Client: The target is a DUF2489 domain-containing protein from bacteria: MKMRHKEYIEKQRKRAANVAIGMLDGSIHYLEGAIELSSLRFEVGLPEDDKDFLAFTGVASEVDHLPIGAPRQYWSQEALYRHEPEIQQSIRWAKKISLSECKSIVARFNA

The starting nanobody is: EVQLVESGGGLVQPGGSLRLSCAASGFTVGNYLMSWVRQAPGKGLEWIGRIGIFGYTRYNPSLQSLVTISRDNSKNTLYLQMNSLRAEDTATYYCARNDLVGGRWRYYWGQGTTVTVSS

Consultant: Every verdict on binding comes from scoring a predicted interface, so structures and outcomes alike are computed, not measured.

Client: Numbering each chain sequentially, what do Y32L, L33H and I53V do to the binder?

Consultant: They bring a large predicted loss. Originally, binder Tyr32 lies against target Arg41, Phe42 and Glu48, binder Leu33 meets target Ser61, and binder Ile53 covers target Leu54, Thr57 and Gly58. The mutant cannot be placed reliably, and no single replacement can be blamed.

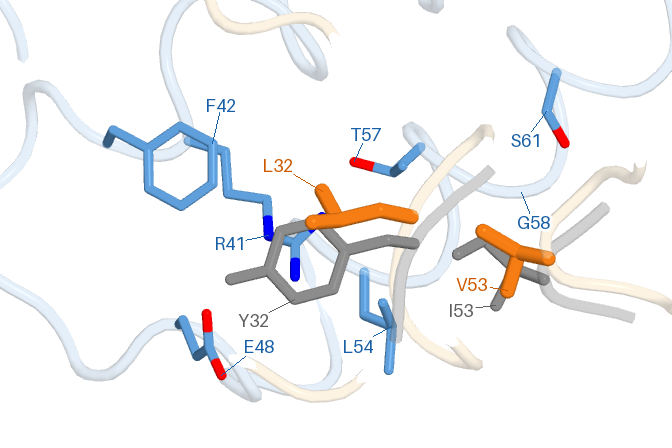
I53V and Y32L, old side chains gray and new orange, with target Arg41, Phe42, Glu48 and Leu54 in blue. Only one of the repeated predictions is pictured each time, with dashes for its possible hydrogen bonds; a bond that most other predictions lack is treated as absent in the text.

Client: What about N31F in CDR1?

Consultant: It is expected to help, and becomes the working design. Binder Phe31 gives up asparagine's hydrogen bond to target Glu48 but keeps the backbone bond to Arg41, and its ring spreads over the target's Glu48, Asp49 and Leu54. Broader packing probably outweighs the lost bond.

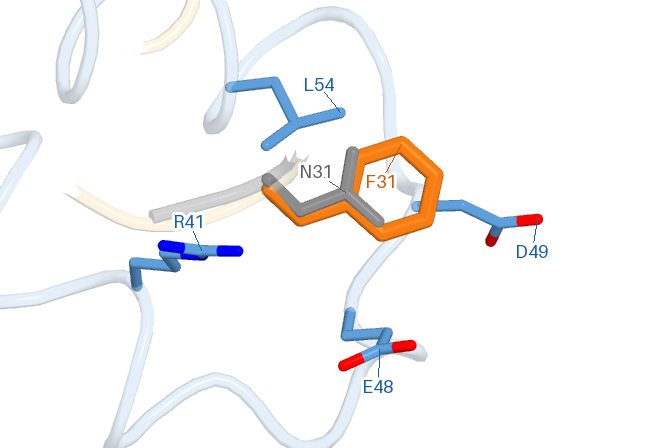
N31F beside target Arg41, Glu48, Asp49 and Leu54.

Client: And T28R, F31N and G102H?

Consultant: This mutant is inferior by the score. Binder Arg28 lacks threonine's side-chain hydrogen bond to target Glu48, and the ring at 31 is gone. Binder His102 adds a hydrogen bond to target Glu43, apparently too little to compensate.

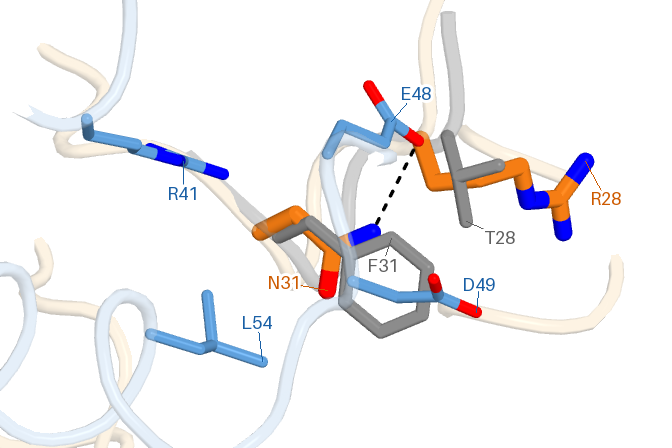
F31N and T28R near target Arg41, Glu48, Asp49 and Leu54.

Client: How do G52L, D99G and G103N fare?

Consultant: They are predicted to weaken binding greatly, leaving no dependable pose. Binder Gly52 sits close to target Ser61 and Glu62, where leucine may not fit, while D99G removes a side chain resting on target Phe42. Either explanation is conjecture.

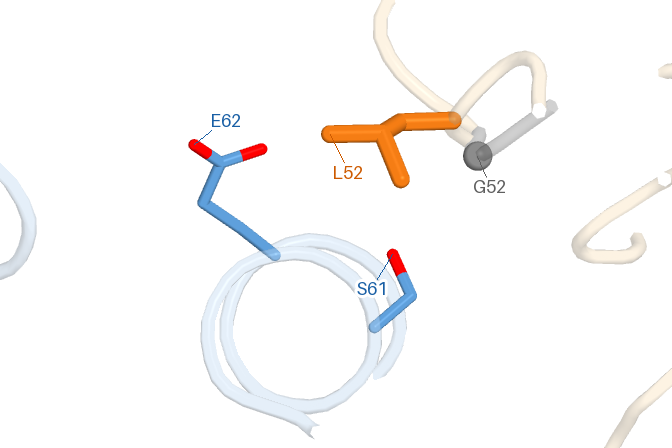
G52L with target Ser61 and Glu62.

Client: What does Y56I do alone?

Consultant: The score is essentially unchanged, so the working design stays. Either side chain leans on target Glu62, suggesting that this CDR2 contact needs no aromatic ring.

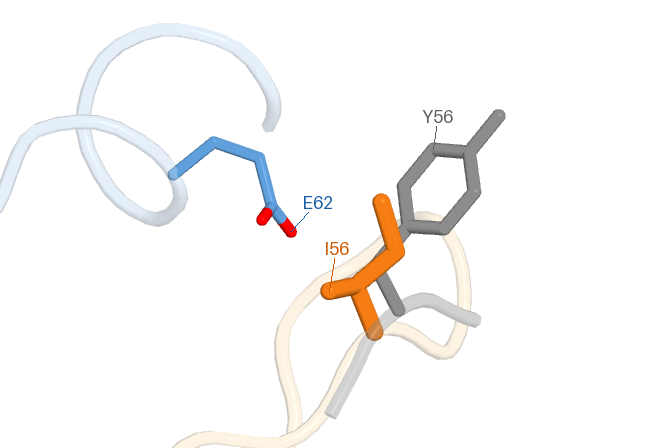
Y56I next to target Glu62.

Client: What about R58N, D99F and V101L?

Consultant: Expect them to hurt badly. Binder Asn58 loses arginine's hydrogen bond to target His65, and binder Leu101 meets target Glu43 instead of Phe42. Binder Phe99 still touches that phenylalanine, but binder Tyr32 loses its packing against target Arg41 and Glu48, so the disturbance seems to spread into CDR1.

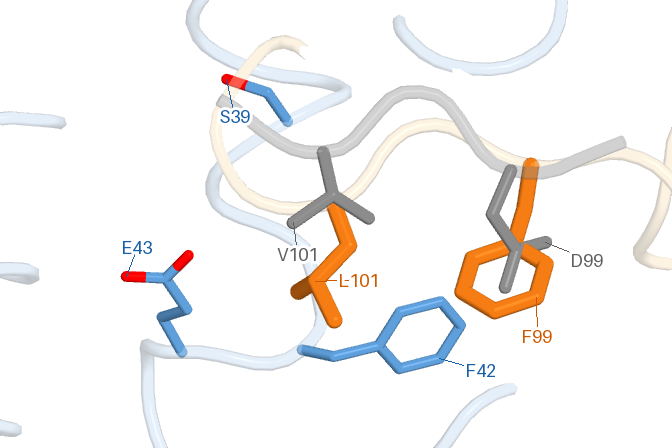
V101L and D99F among target Ser39, Phe42 and Glu43.

Client: And L33F, F54Y and R58G?

Consultant: The predicted loss is large. Binder Phe33 reaches target Asp64, and binder Tyr54 hydrogen-bonds to the backbone of target Ala55, yet binder Gly58 abandons target His65. That lost contact, or the cost of placing a hydroxyl in a greasy patch, could be responsible.

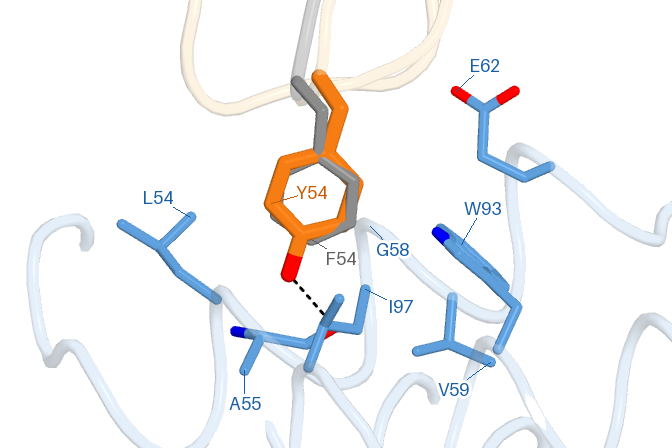
F54Y amid target Ala55, Gly58, Trp93 and Ile97.

Client: What comes of Y56I, N98R and G102R?

Consultant: A predicted gain, and all three enter the working design. Binder Arg98 forms a salt bridge with target Asp64, where asparagine had no steady partner. Binder Arg102 retains the backbone bond to target Ser39, adding a salt bridge to target Glu43 and a hydrogen bond to target Tyr8. Since Y56I alone is neutral, these CDR3 charges are the likelier cause, though their shares cannot be separated.

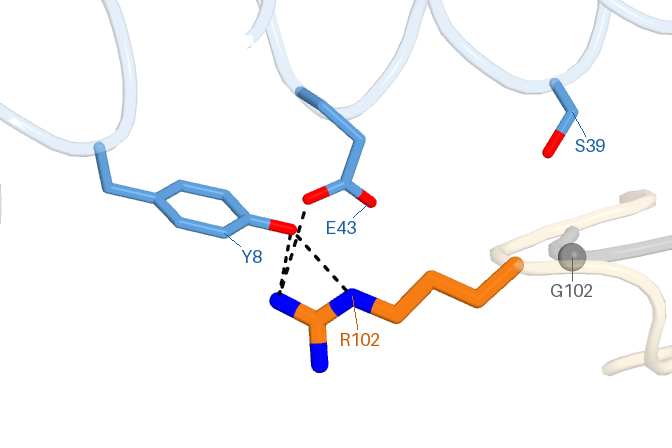
G102R with target Tyr8, Ser39 and Glu43.

Client: How about F27K, F31I and L100S?

Consultant: By the score, this mutant is far inferior. Binder Ile31 keeps the ring's partners and position 27 stays peripheral, but binder Ser100 loses the backbone bond to target Ser39. Binder Thr28 also stops hydrogen-bonding to target Glu48, perhaps because Phe27 normally supports the shape of their shared loop.

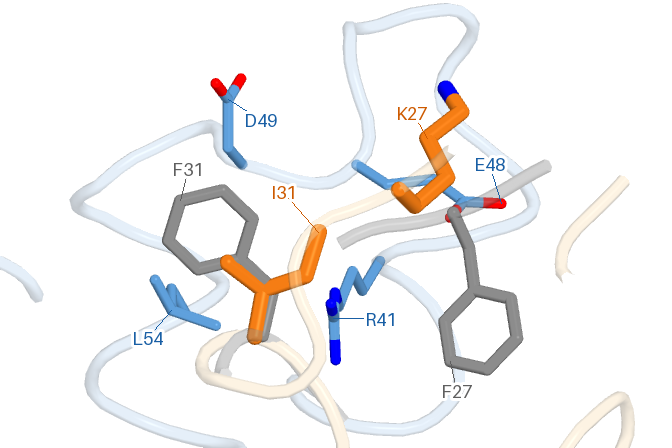
F31I and F27K near target Arg41, Glu48, Asp49 and Leu54.

Client: And Y32D, R58Y and R98L?

Consultant: Binding is predicted to weaken sharply, and no trustworthy pose emerges. Leucine cannot reproduce binder Arg98's salt bridge to target Asp64, and binder Asp32 would put a negative charge near target Glu48. Both are plausible causes.

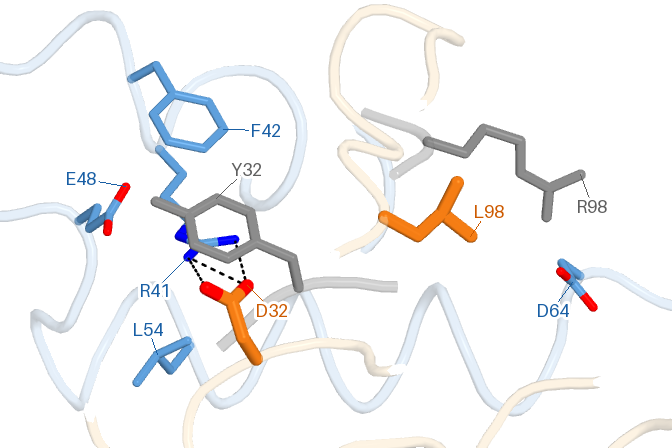
Y32D and R98L with target Arg41, Phe42, Glu48 and Asp64.

Client: What does Y32L do by itself?

Consultant: It causes a large predicted loss. Binder Tyr32 nestles against target Arg41, Phe42 and Glu48 and hydrogen-bonds to the glutamate, whereas leucine only grazes the first two. This site appears to need tyrosine's reach, flat ring and polar tip, which a simple hydrophobic side chain cannot supply.

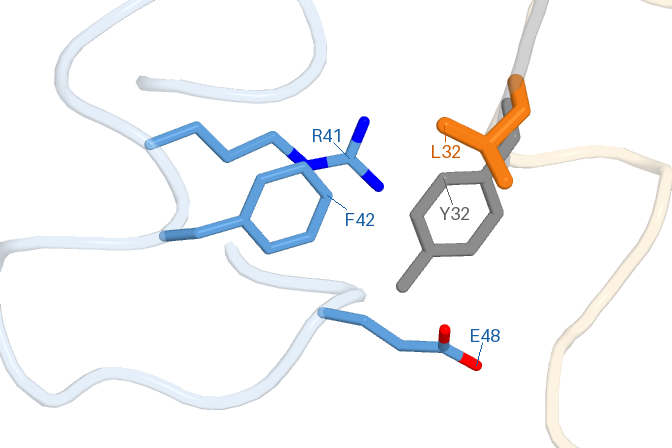
Y32L beside target Arg41, Phe42 and Glu48.

Client: What about L33Q, I53V and I56K?

Consultant: The mutant is superior by the score and becomes the working design. Binder Gln33 trades leucine's contact with target Ser61 for a hydrogen bond to target Asp64. Binder Val53 fits against target Leu54, Thr57 and Gly58, and binder Lys56 lies along target Glu62, although binder Arg50 loses its salt bridge there. Polar and positive groups plausibly suit this acidic stretch, but no replacement is isolated.

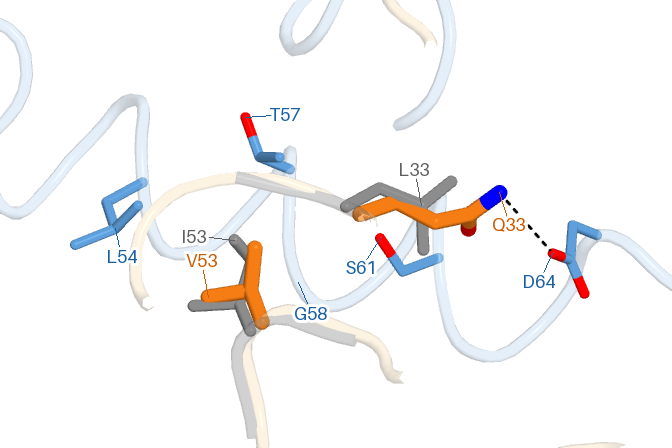
I53V and L33Q along target Leu54, Thr57, Gly58, Ser61 and Asp64.

Client: How do T28Y, R50Y and D99Y compare?

Consultant: They are expected to hurt severely. Binder Tyr50 still bonds to the backbone of target Ser61 but cannot make the salt bridge to Asp64. Binder Tyr28 keeps only the backbone bond to target Glu48. Binder Tyr99 stays on target Phe42, while binder Tyr32 loses some packing, possibly through crowding.

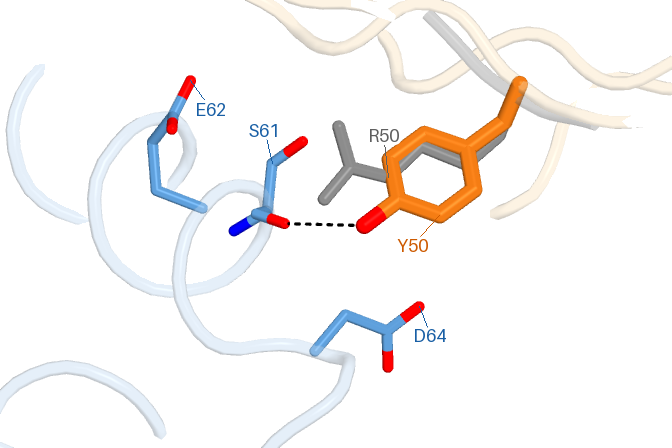
R50Y with target Ser61, Glu62 and Asp64.

Client: And F31S, F54L and K56F?

Consultant: Together they give a steep predicted loss. Binder Phe54 spans target Ala55, Gly58, Val59, Glu62, Trp93 and Ile97; leucine reaches only Gly58 and Trp93. Binder Ser31 also sheds the ring's packing, while binder Phe56 stays against target Glu62. Poorer coverage at 31 and 54 is the likely problem.

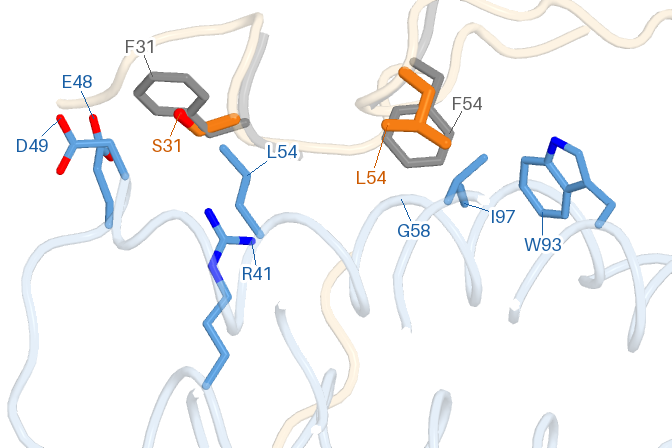
F54L and F31S near target Glu48, Leu54, Gly58 and Trp93.

Client: What happens with F31I, L100I and R106K?

Consultant: They are predicted to weaken binding. Binder Ile31 keeps the same neighbors, binder Ile100 touches target Ile35 and Ser39 but loses the backbone bond to that serine, and binder Lys106 loses a glancing contact with target Phe42. These modest changes point to no clear cause.

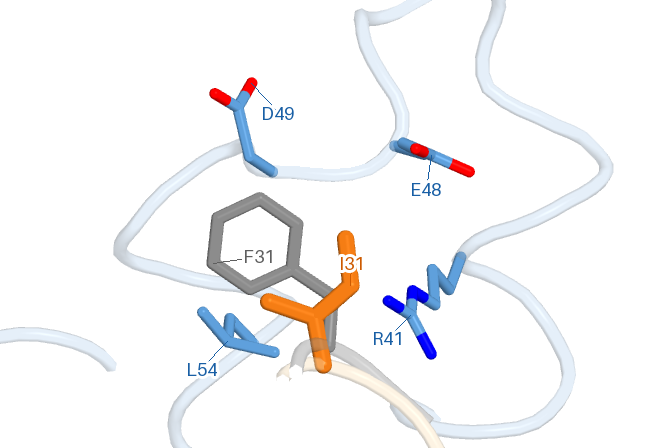
F31I beside target Arg41, Glu48, Asp49 and Leu54.

Client: What about F31H, F54N and D99I?

Consultant: That mutant is much inferior by the score. Binder Asn54 contacts only target Gly58, probably being too small and polar for the surrounding hydrophobic surface. Binder His31 and Thr28 both lose their hold on target Glu48, while binder Ile99 remains against target Phe42.

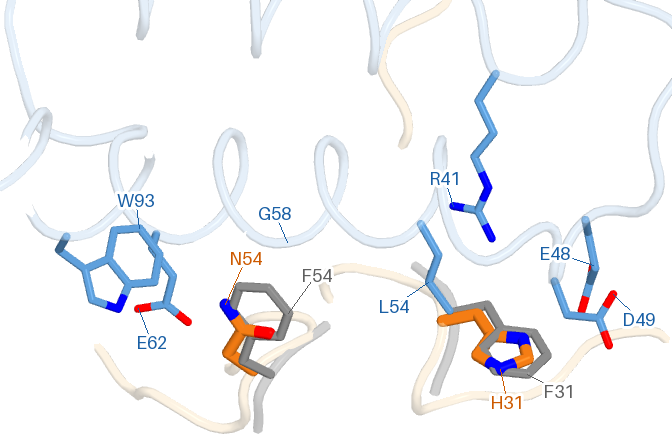
F54N and F31H with target Glu48, Asp49, Gly58 and Trp93.

Client: And V53W alone?

Consultant: It is expected to hurt greatly. Binder Trp53 still meets target Leu54 and Gly58, but the nanobody shifts, breaking the hydrogen bonds from binder Thr28 to target Glu48 and from binder Phe31 to target Arg41. New contacts elsewhere do not compensate. Tryptophan seems too bulky to sit against this helix.

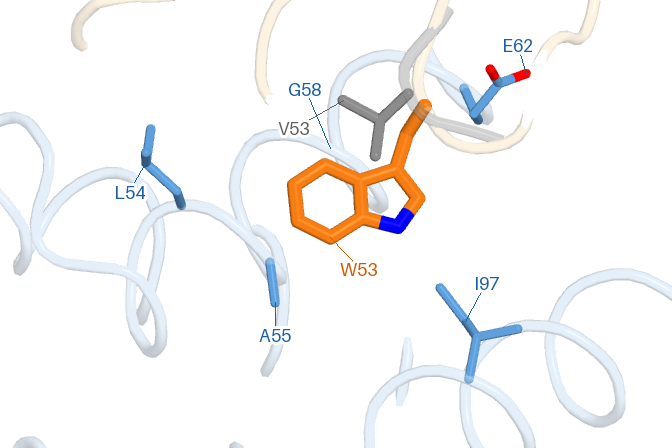
V53W, with the old binder overlaid on the new pose, near target Leu54, Ala55 and Gly58.

Client: How do Y32M, F54L and D99Y fare?

Consultant: A large loss is predicted. Binder Met32 retains target Phe42 but loses Arg41 and Glu48, and binder Leu54 misses target Ala55, Val59 and Ile97. Binder Tyr99 keeps its position's contact with target Phe42. The result fits a need for rings at 32 and 54 without isolating either.

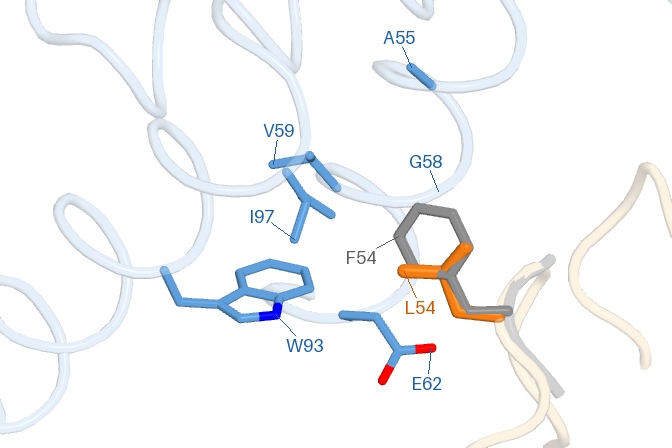
F54L amid target Ala55, Gly58, Val59, Glu62, Trp93 and Ile97.

Client: What does F31S do on its own?

Consultant: It is inferior by the score. Binder Ser31 preserves the backbone bond to target Arg41 and touches Glu48, but no longer reaches the target's Asp49 or Leu54. That suggests the ring's packing matters in its own right.

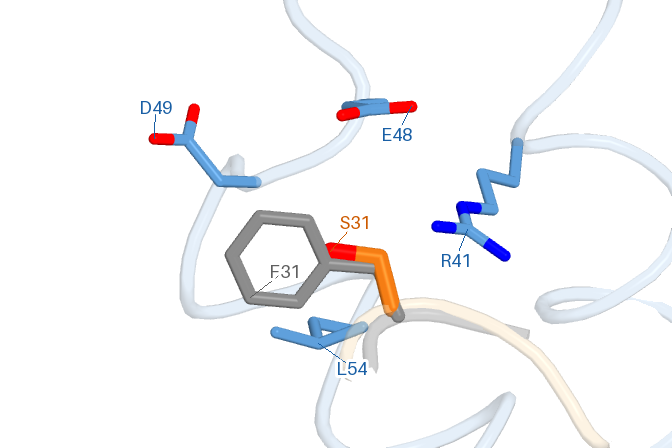
F31S beside target Arg41, Glu48, Asp49 and Leu54.

Client: Which design is best overall?

Consultant: The working design carrying N31F, L33Q, I53V, Y56K, N98R and G102R is far superior to the start by the score, with a confidently predicted interface: EVQLVESGGGLVQPGGSLRLSCAASGFTVGFYQMSWVRQAPGKGLEWIGRIGVFGKTRYNPSLQSLVTISRDNSKNTLYLQMNSLRAEDTATYYCARRDLVRGRWRYYWGQGTTVTVSS

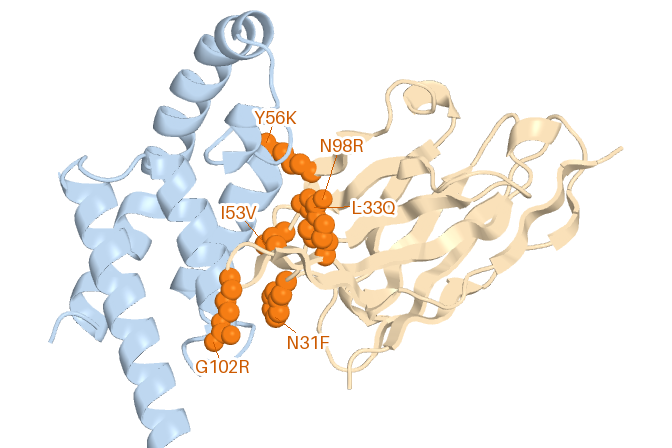
The whole final complex, target pale blue and binder pale orange, with side chains that differ from the start as orange spheres.

Client: What does this target want from a binder?

Consultant: The predictions favor aromatic packing combined with positive charge facing the target's acids. Single replacements give the clearest evidence: binder Tyr32 against target Arg41, Phe42 and Glu48, binder Phe31 over target Asp49 and Leu54, and a compact hydrophobic side chain at binder position 53.

Combined replacements suggest keeping binder Phe54 on the patch around target Trp93, binder Arg50, Arg98 and Gln33 around target Asp64, and binder Arg102 at target Glu43. They also support binder Thr28 and Arg58 as hydrogen-bond partners for target Glu48 and His65, respectively. Binder position 56 looks more tolerant.

The predictions argue against shrinking the rings at binder positions 31, 32 and 54, putting a bulky residue at 53, or removing the salt bridges to target Asp64. Every mutant replacing binder Asp99 also scores far lower, though always alongside other changes.